Q: The target is a muconolactone isomerase domain-containing protein from a Dehalococcoidia bacterium: MASGASRRPYGSLPTSRPGVTGPERGVAGVLFSVRLVSRQPADLDAEAWQGVVAQQLAATKALRDEGKIKAIYRETGSGVLAIFDVTDAAEMDQILAGLPMGRYFSSVSANAIWDMGPALENA

The starting nanobody, numbered sequentially along its chain, is: EVQLVESGGGVVQPGGSLRLSCVASRITVSNSIMAWYRQTPGNQRDWLATIFLNGFASYADSVKGRFTVSRDNAKNTVYLQMNSLRPEDTALYYCRDISGDYWGQGTLVTVSS

Modelled complex:
Amino acid sequence: MASGASRRPYGSLPTSRPGVTGPERGVAGVLFSVRLVSRQPADLDAEAWQGVVAQQLAATKALRDEGKIKAIYRETGSGVLAIFDVTDAAEMDQILAGLPMGRYFSSVSANAIWDMGPALENA
Amino acid sequence: EVQLVESGGGVVQPGGSLRLSCVASRITVSNSIMAWYRQTPGNQRDWLATIFLNGFASYADSVKGRFTVSRDNAKNTVYLQMNSLRPEDTALYYCRDISGDYWGQGTLVTVSS
Repeated sequence: MASGASRRPYGSLPTSRPGVTGPERGVAGVLFSVRLVSRQPADLDAEAWQGVVAQQLAATKALRDEGKIKAIYRETGSGVLAIFDVTDAAEMDQILAGLPMGRYFSSVSANAIWDMGPALENA
Repeated sequence: EVQLVESGGGVVQPGGSLRLSCVASRITVSNSIMAWYRQTPGNQRDWLATIFLNGFASYADSVKGRFTVSRDNAKNTVYLQMNSLRPEDTALYYCRDISGDYWGQGTLVTVSS
């Protein structure tokens, strides 16, 4: 199962202690910071493009409702920044490729990140 | 208008299996992101599985390893194969076209001895 990726705070070691369980102990996940920019392609008129945009928005809302997107923001003047919570990098790529705008992104970056919050609490 | 018609629900013993079908009309399932949800009385619909445009599928933790979503583009149908069924899987199961935000009517699955 699964890549070697796990959701661990910076400075934390993985735990295997049987008596310490959280919702995530049986399922490893990876957070990704994803930045997406899209452009209307030359072979779609404005109406067809608005259809793709509407489908993309519906898919995005569903991903948030499913827990795959933890946060999502419009970057003013640019595109979208979203925080994804996925099993591994392969799932991240597969989801991006399977989105309505997947072939229309002019720029895609996806960087693995981790939640420093718990490390801060131990500082 | 878009119609999604679920079928295949029924009564099954714990440990059993069922395959649900969702036949779509007026949309093409391979051009839509399709999903399965379920609902128990008094609760909101719970997401179970999504199949994306490229055929990749994602699952809720509660069903991962037991349920498999697939599609048959020739029959314009999405399936949910449910294995190792448990009493807590008893619910009304819905197919959804996420891309167009359409829902089916639901099919009832009852898991009891």

A: All structures and effects on binding here are a model's predictions, presumably reasonable but not measured.

Q: What happens when the binder takes Phe52Leu and Phe56Ile, both in CDR2?

A: The variant is a far poorer predicted binder and cannot be placed reliably on the target. In the starting design, Phe52 rests against the target's Leu63, Ile95 and Gly98, and Phe56 against Glu91, Gln94 and Ile95. Smaller aliphatic side chains may cover this helical surface less well than the flat rings, though either mutation could be responsible.

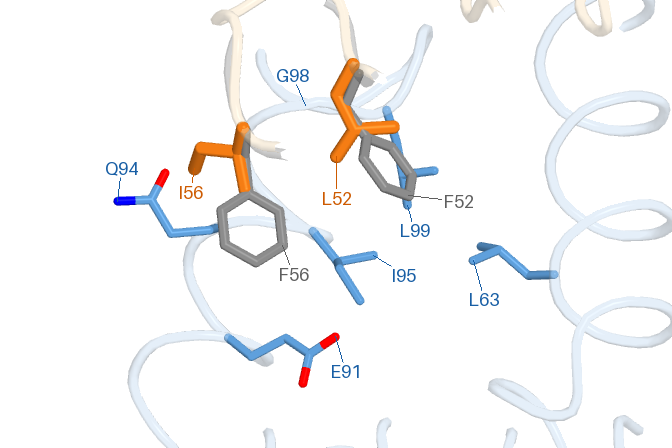
Phe52Leu and Phe56Ile laid onto the parent's pose near target Leu63, Gln94 and Ile95, with old side chains gray, new ones orange and target residues blue. Here and below, any dashes link polar atoms that lie close in one sampled model; the discussion ignores those that don't recur across predictions.

Q: What about Ser58Val in CDR2 with Ser99Asn in CDR3?

A: Predicted affinity increases, and this variant becomes the parent. Ser58 only grazes the target's Glu66, Lys68 and Glu91, whereas valine settles against Lys68, Glu91 and Ile95. Asn99 meets the target's Gln55, as serine did. The visible change is at position 58, but that does not establish which mutation helps.

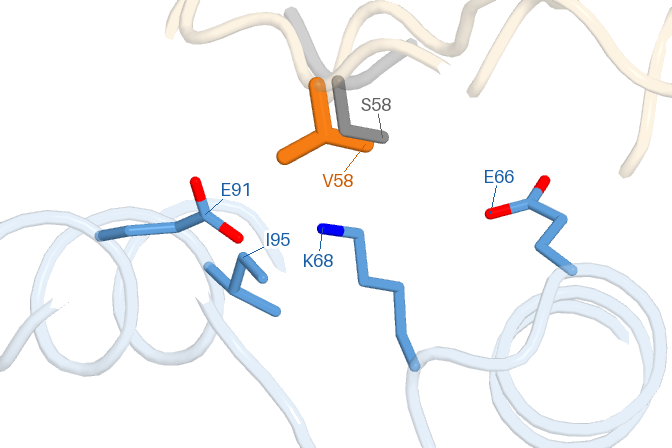
Ser58Val beside target Glu66, Lys68, Glu91 and Ile95.

Q: How does Ile33Val in CDR1 fare alongside Asn54Leu in CDR2?

A: The pair scores far below the parent, with no dependable binding arrangement. In the parent, Ile33 touches the target's Pro100. Asn54 hydrogen-bonds to both the backbone and the side chain of the target's Gln94, while lying against Ala97 and Gly98. Leucine's side chain cannot form hydrogen bonds, which makes it a suspect, but the pair cannot settle that.

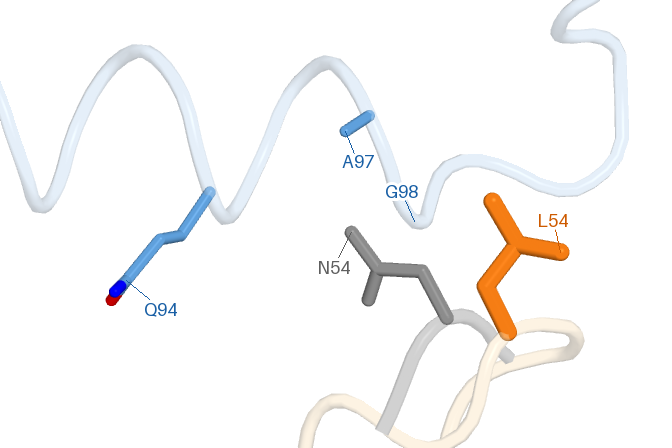
Asn54Leu with target Gln94, Ala97 and Gly98.

Q: And Asn54Thr, which keeps that position polar?

A: It is predicted to be very damaging, and the model finds no convincing placement. Threonine has a hydroxyl, but it is shorter than asparagine and branches near the backbone. It probably cannot reproduce the amide's bonds to the target's Gln94, so polarity alone seems insufficient.

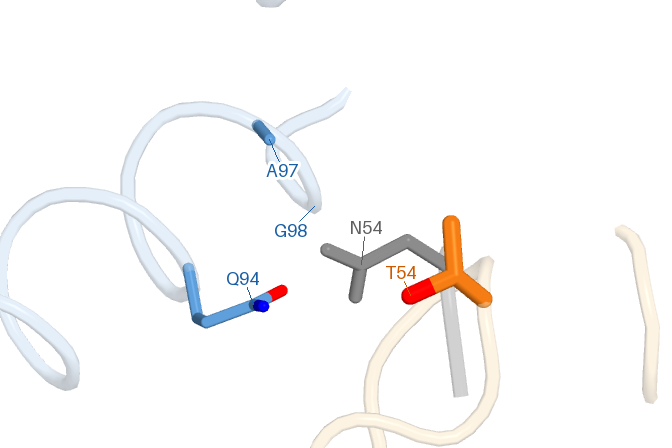
Asn54Thr laid onto the parent's pose, near target Gln94, Ala97 and Gly98.

Q: What does Ile33Val do by itself?

A: It is predicted to be tolerated, scoring about level with the parent, which is retained. Valine still reaches the target's Pro100, although the binder's Leu53 stops nestling against Gly98 and Pro100. A slightly smaller hydrophobic side chain apparently suffices, which points toward Asn54Leu as the trouble in the earlier pair.

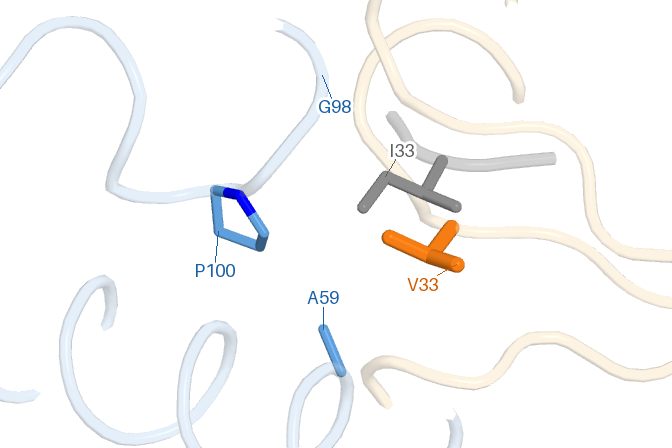
Ile33Val near target Ala59, Gly98 and Pro100.

Q: What comes of Tyr59Asp in CDR2 and Asn99Asp in CDR3?

A: Predicted affinity decreases sharply, and the docking becomes uncertain. The binder's Tyr59 has no steady contact with the target, while Asn99 lies against the target's Gln55. Added negative charge may be unwelcome near a surface bearing Glu66 and Glu91, or losing tyrosine may unsettle the nanobody itself. The contacts do not distinguish these explanations.

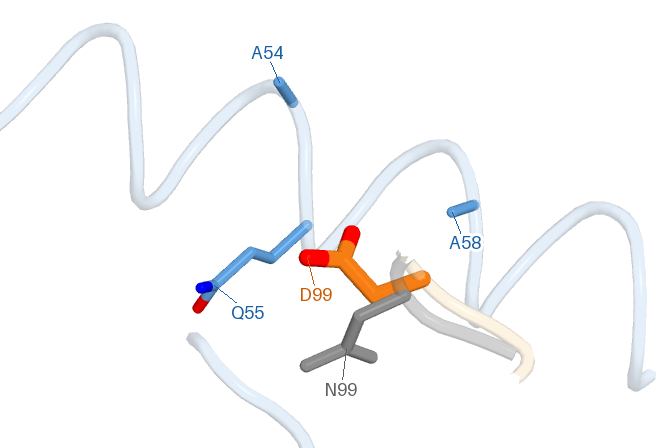
Asn99Asp laid onto the parent's pose, near target Ala54, Gln55 and Ala58.

Q: How does Phe56His compare with the parent?

A: It is a poorer predicted binder. Histidine forms a hydrogen bond to the target's Glu91 and still touches Gln94, but gives up phenylalanine's contact with Ile95. The binder shifts, so that its Phe52 also leaves Ile95 and its Ile33 meets the target's Ala59. The new bond apparently does not repay the lost hydrophobic cover over Ile95.

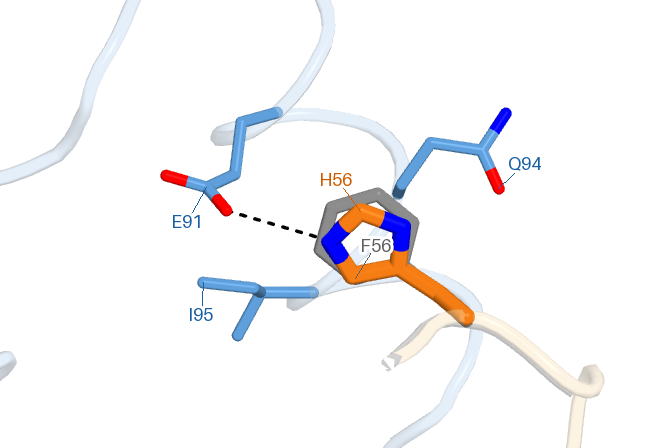
Phe56His with target Glu91, Gln94 and Ile95, the old binder laid onto the new pose.

Q: What is the effect of Phe52Asn together with its CDR2 neighbor Leu53Ile?

A: This variant scores well below the parent by a large margin, and its position on the target is unresolved. The parent's Phe52 fills a largely nonpolar patch formed by the target's Leu63, Ile95, Gly98 and Leu99. Leu53 leans on Gly98 and Pro100, and its backbone hydrogen-bonds to that of Gly98. A small amide seems ill suited to the patch, and isoleucine's branching could disturb the backbone pairing, but their effects cannot be separated.

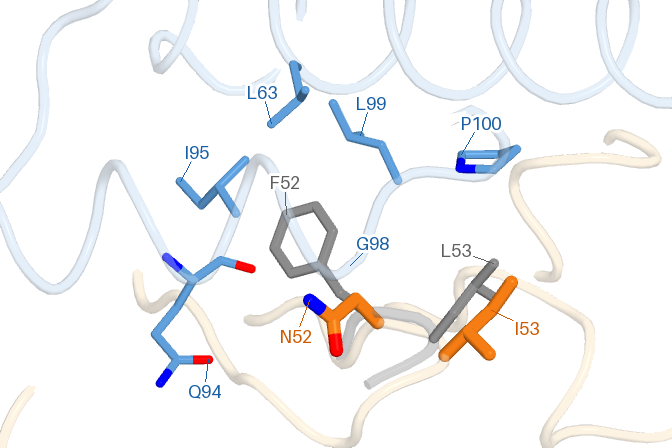
Phe52Asn and Leu53Ile laid onto the parent's pose, near target Leu63, Ile95, Gly98, Leu99 and Pro100.

Q: What about Asn54Leu alone?

A: It is a much poorer predicted binder, again without a trustworthy placement. This mutation is therefore enough to account for the result of its pairing with Ile33Val. Leucine is close to asparagine in size and shape, so together with the threonine result, this suggests that the target's Gln94 needs a precisely positioned amide.

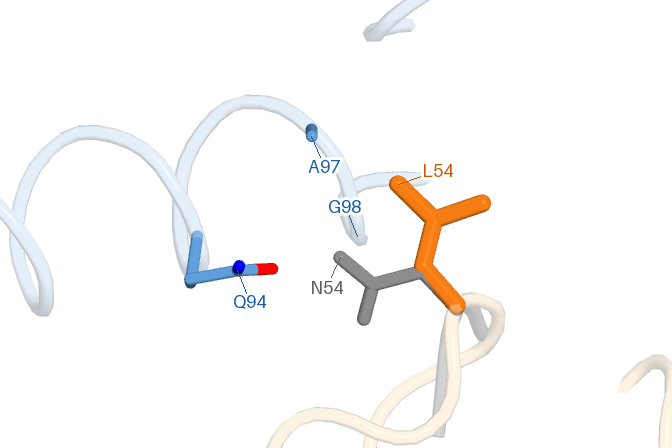
Asn54Leu laid onto the parent's pose, near target Gln94, Ala97 and Gly98.

Q: What follows from Ile98Leu in CDR3?

A: Predicted affinity falls steeply. The binder's Ile98 sits against the target's Ala62, but leucine ends up against the target's Gly98, with the nanobody docked differently. The side chains are isomers, so shape is the likely issue: isoleucine's branch near the backbone may fit the helix or hold the short CDR3 in place.

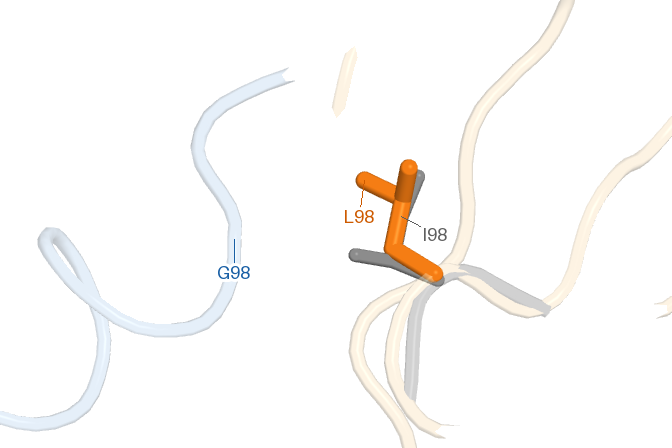
Ile98Leu with target Gly98, the old binder laid onto the new pose.

Q: Val58Ser restores the starting residue. How does that turn out?

A: Predicted affinity is essentially unchanged, and the parent keeps valine. Serine gives up the close fit against the target's Lys68, Glu91 and Ile95, and merely brushes Glu66, Lys68 and Glu91. Valine's extra contact thus seems worth little, and the earlier gain probably came mostly from Ser99Asn.

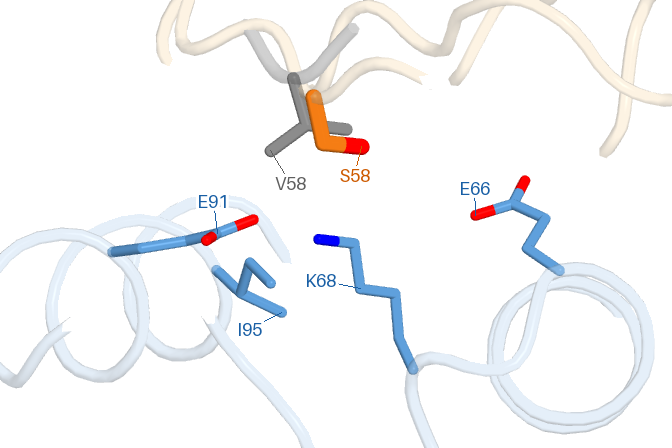
Val58Ser beside target Glu66, Lys68, Glu91 and Ile95.

Q: What does Asn99Gly do?

A: It is predicted to be advantageous, and it is carried forward as the new parent. Asparagine rested against the target's Gln55, while glycine only skims Gln55 and Ala58, so the contacts do not explain the gain. Glycine might let CDR3 adopt a more comfortable conformation, but that is conjecture.

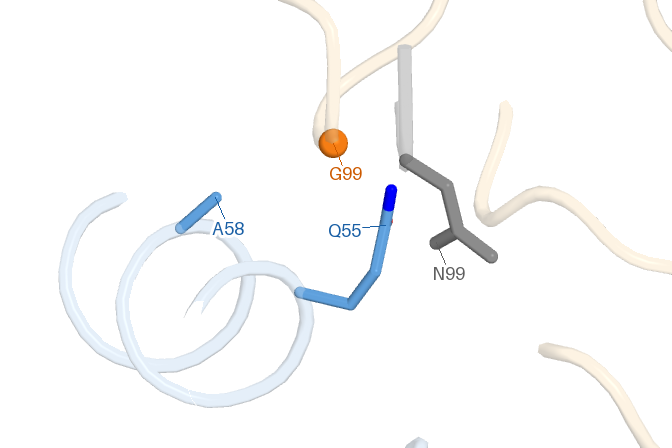
Asn99Gly near target Gln55 and Ala58.

Q: How does the binder respond to Leu53Thr?

A: The variant scores far below the parent. Leucine lies against the target's Gly98 and pairs with it backbone to backbone. Threonine still hydrogen-bonds to the backbone of Gly98, but the original pairing and the nonpolar contact are gone. Glycine leaves the target's main chain exposed, and leucine probably both covers it and supports the close approach of CDR2.

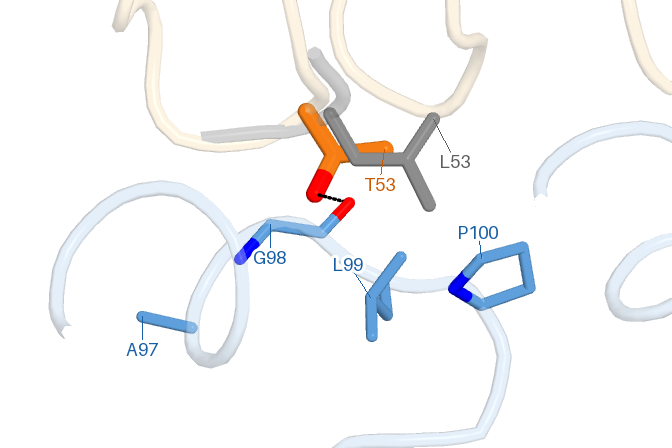
Leu53Thr with target Ala97, Gly98, Leu99 and Pro100.

Q: And Ile33Ser?

A: Predicted affinity decreases. Serine loses isoleucine's contact with the target's Pro100 and makes only a faint one with Ala59. Since valine was tolerated here, the position seems to favor some nonpolar bulk, which suits the hydrocarbon ring of proline.

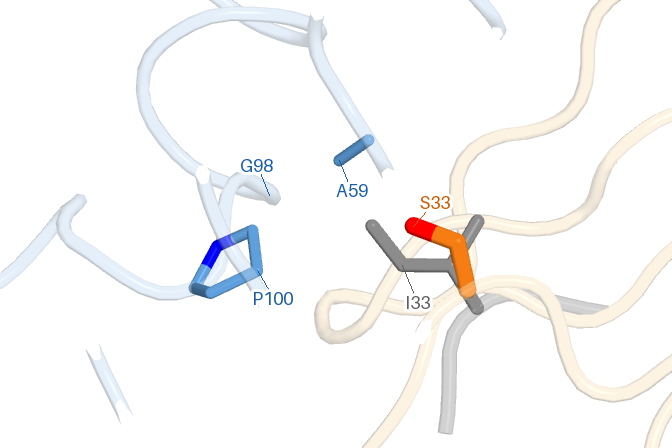
Ile33Ser near target Ala59, Gly98 and Pro100.

Q: What happens with Gly99Phe?

A: This is a better predicted binder and becomes the parent. Where glycine hardly reached the target's Gln55 and Ala58, phenylalanine rests against Gln55 and Pro100. The binder's Ile33 loses its own contact with Pro100, and framework Lys64 gains a hydrogen bond to the target's Thr87. The ring plausibly helps by spanning the gap between the helix and the proline, though the distant bond may contribute.

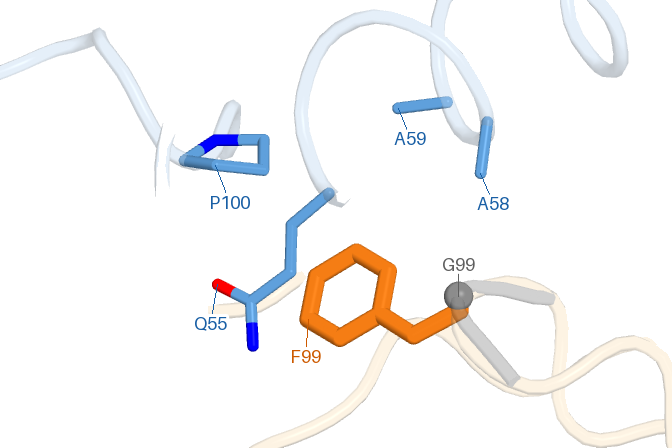
Gly99Phe with target Gln55, Ala58, Ala59 and Pro100.

Q: What about Phe56Leu combined with Phe99Leu?

A: The combination is predicted to be severely damaging, so the parent stands. Leu56 keeps the target's Gln94 and Ile95 but loses Glu91, while Leu99 keeps Gln55 and Pro100 and adds Ala59. Elsewhere, the binder's Phe52 parts from the target's Leu99, and its Ile98 from Ala58. Flat rings may seat the interface better, but neither mutation can be blamed individually.

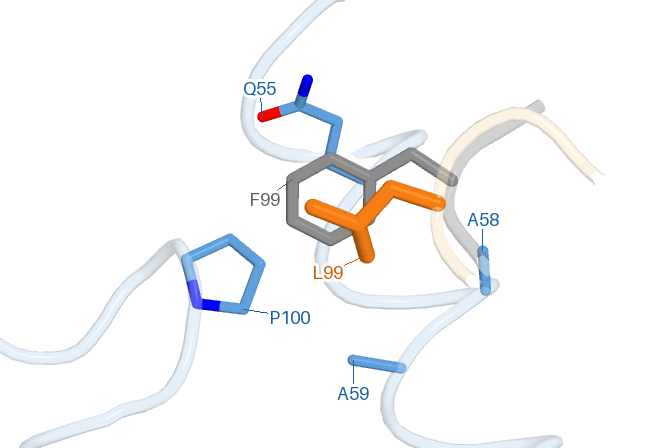
Phe99Leu with target Gln55, Ala58, Ala59 and Pro100.

Q: Which design is best overall?

A: The variant carrying Ser58Val and Ser99Phe relative to the start is a far better predicted binder than the starting design, with a confidently modelled interface. Its sequence is: EVQLVESGGGVVQPGGSLRLSCVASRITVSNSIMAWYRQTPGNQRDWLATIFLNGFAVYADSVKGRFTVSRDNAKNTVYLQMNSLRPEDTALYYCRDIFGDYWGQGTLVTVSS

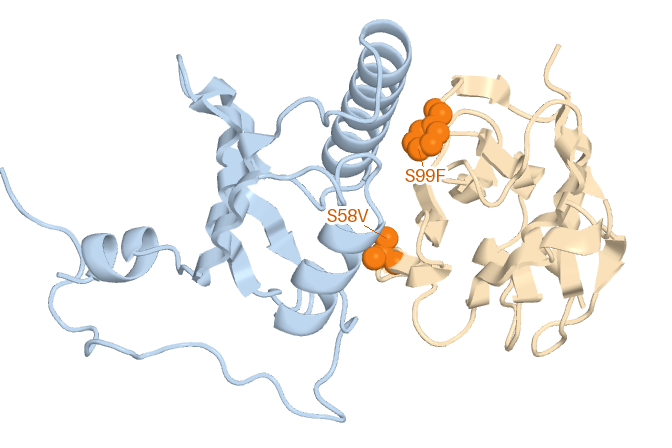
The whole final complex, with the target pale blue, the binder pale orange and the side chains that differ from the start as orange spheres.

Q: What does this target want from a binder?

A: The predictions favor a CDR2 fitted closely to the target's stretch from Glu91 to Pro100. The binder's Asn54 supplies an amide for Gln94, and Leu53 covers Gly98 while pairing with its backbone. Phe52 and Phe56 lay hydrophobic rings around Ile95, although Phe52 was only changed alongside other residues. Framework Trp47 and CDR2 Thr50 hydrogen-bond to the target's Glu66, but their importance is untested.

In CDR3, the predictions favor isoleucine at position 98, against the target's Ala58 and Ala62, and phenylalanine at position 99, between Gln55 and Pro100. Position 99 offers the most room for improvement, though not by any simple rule of size, since glycine also scores above asparagine. Position 33 accepts isoleucine or valine, and position 58 valine or serine.

They disfavor polar replacements at binder positions 33, 53 and 56, even where a hydrogen bond results, and caution against the paired aspartates at 59 and 99. Seemingly mild swaps such as Asn54Thr and Ile98Leu are also best avoided, because exact side-chain shape appears to matter as much as chemical class.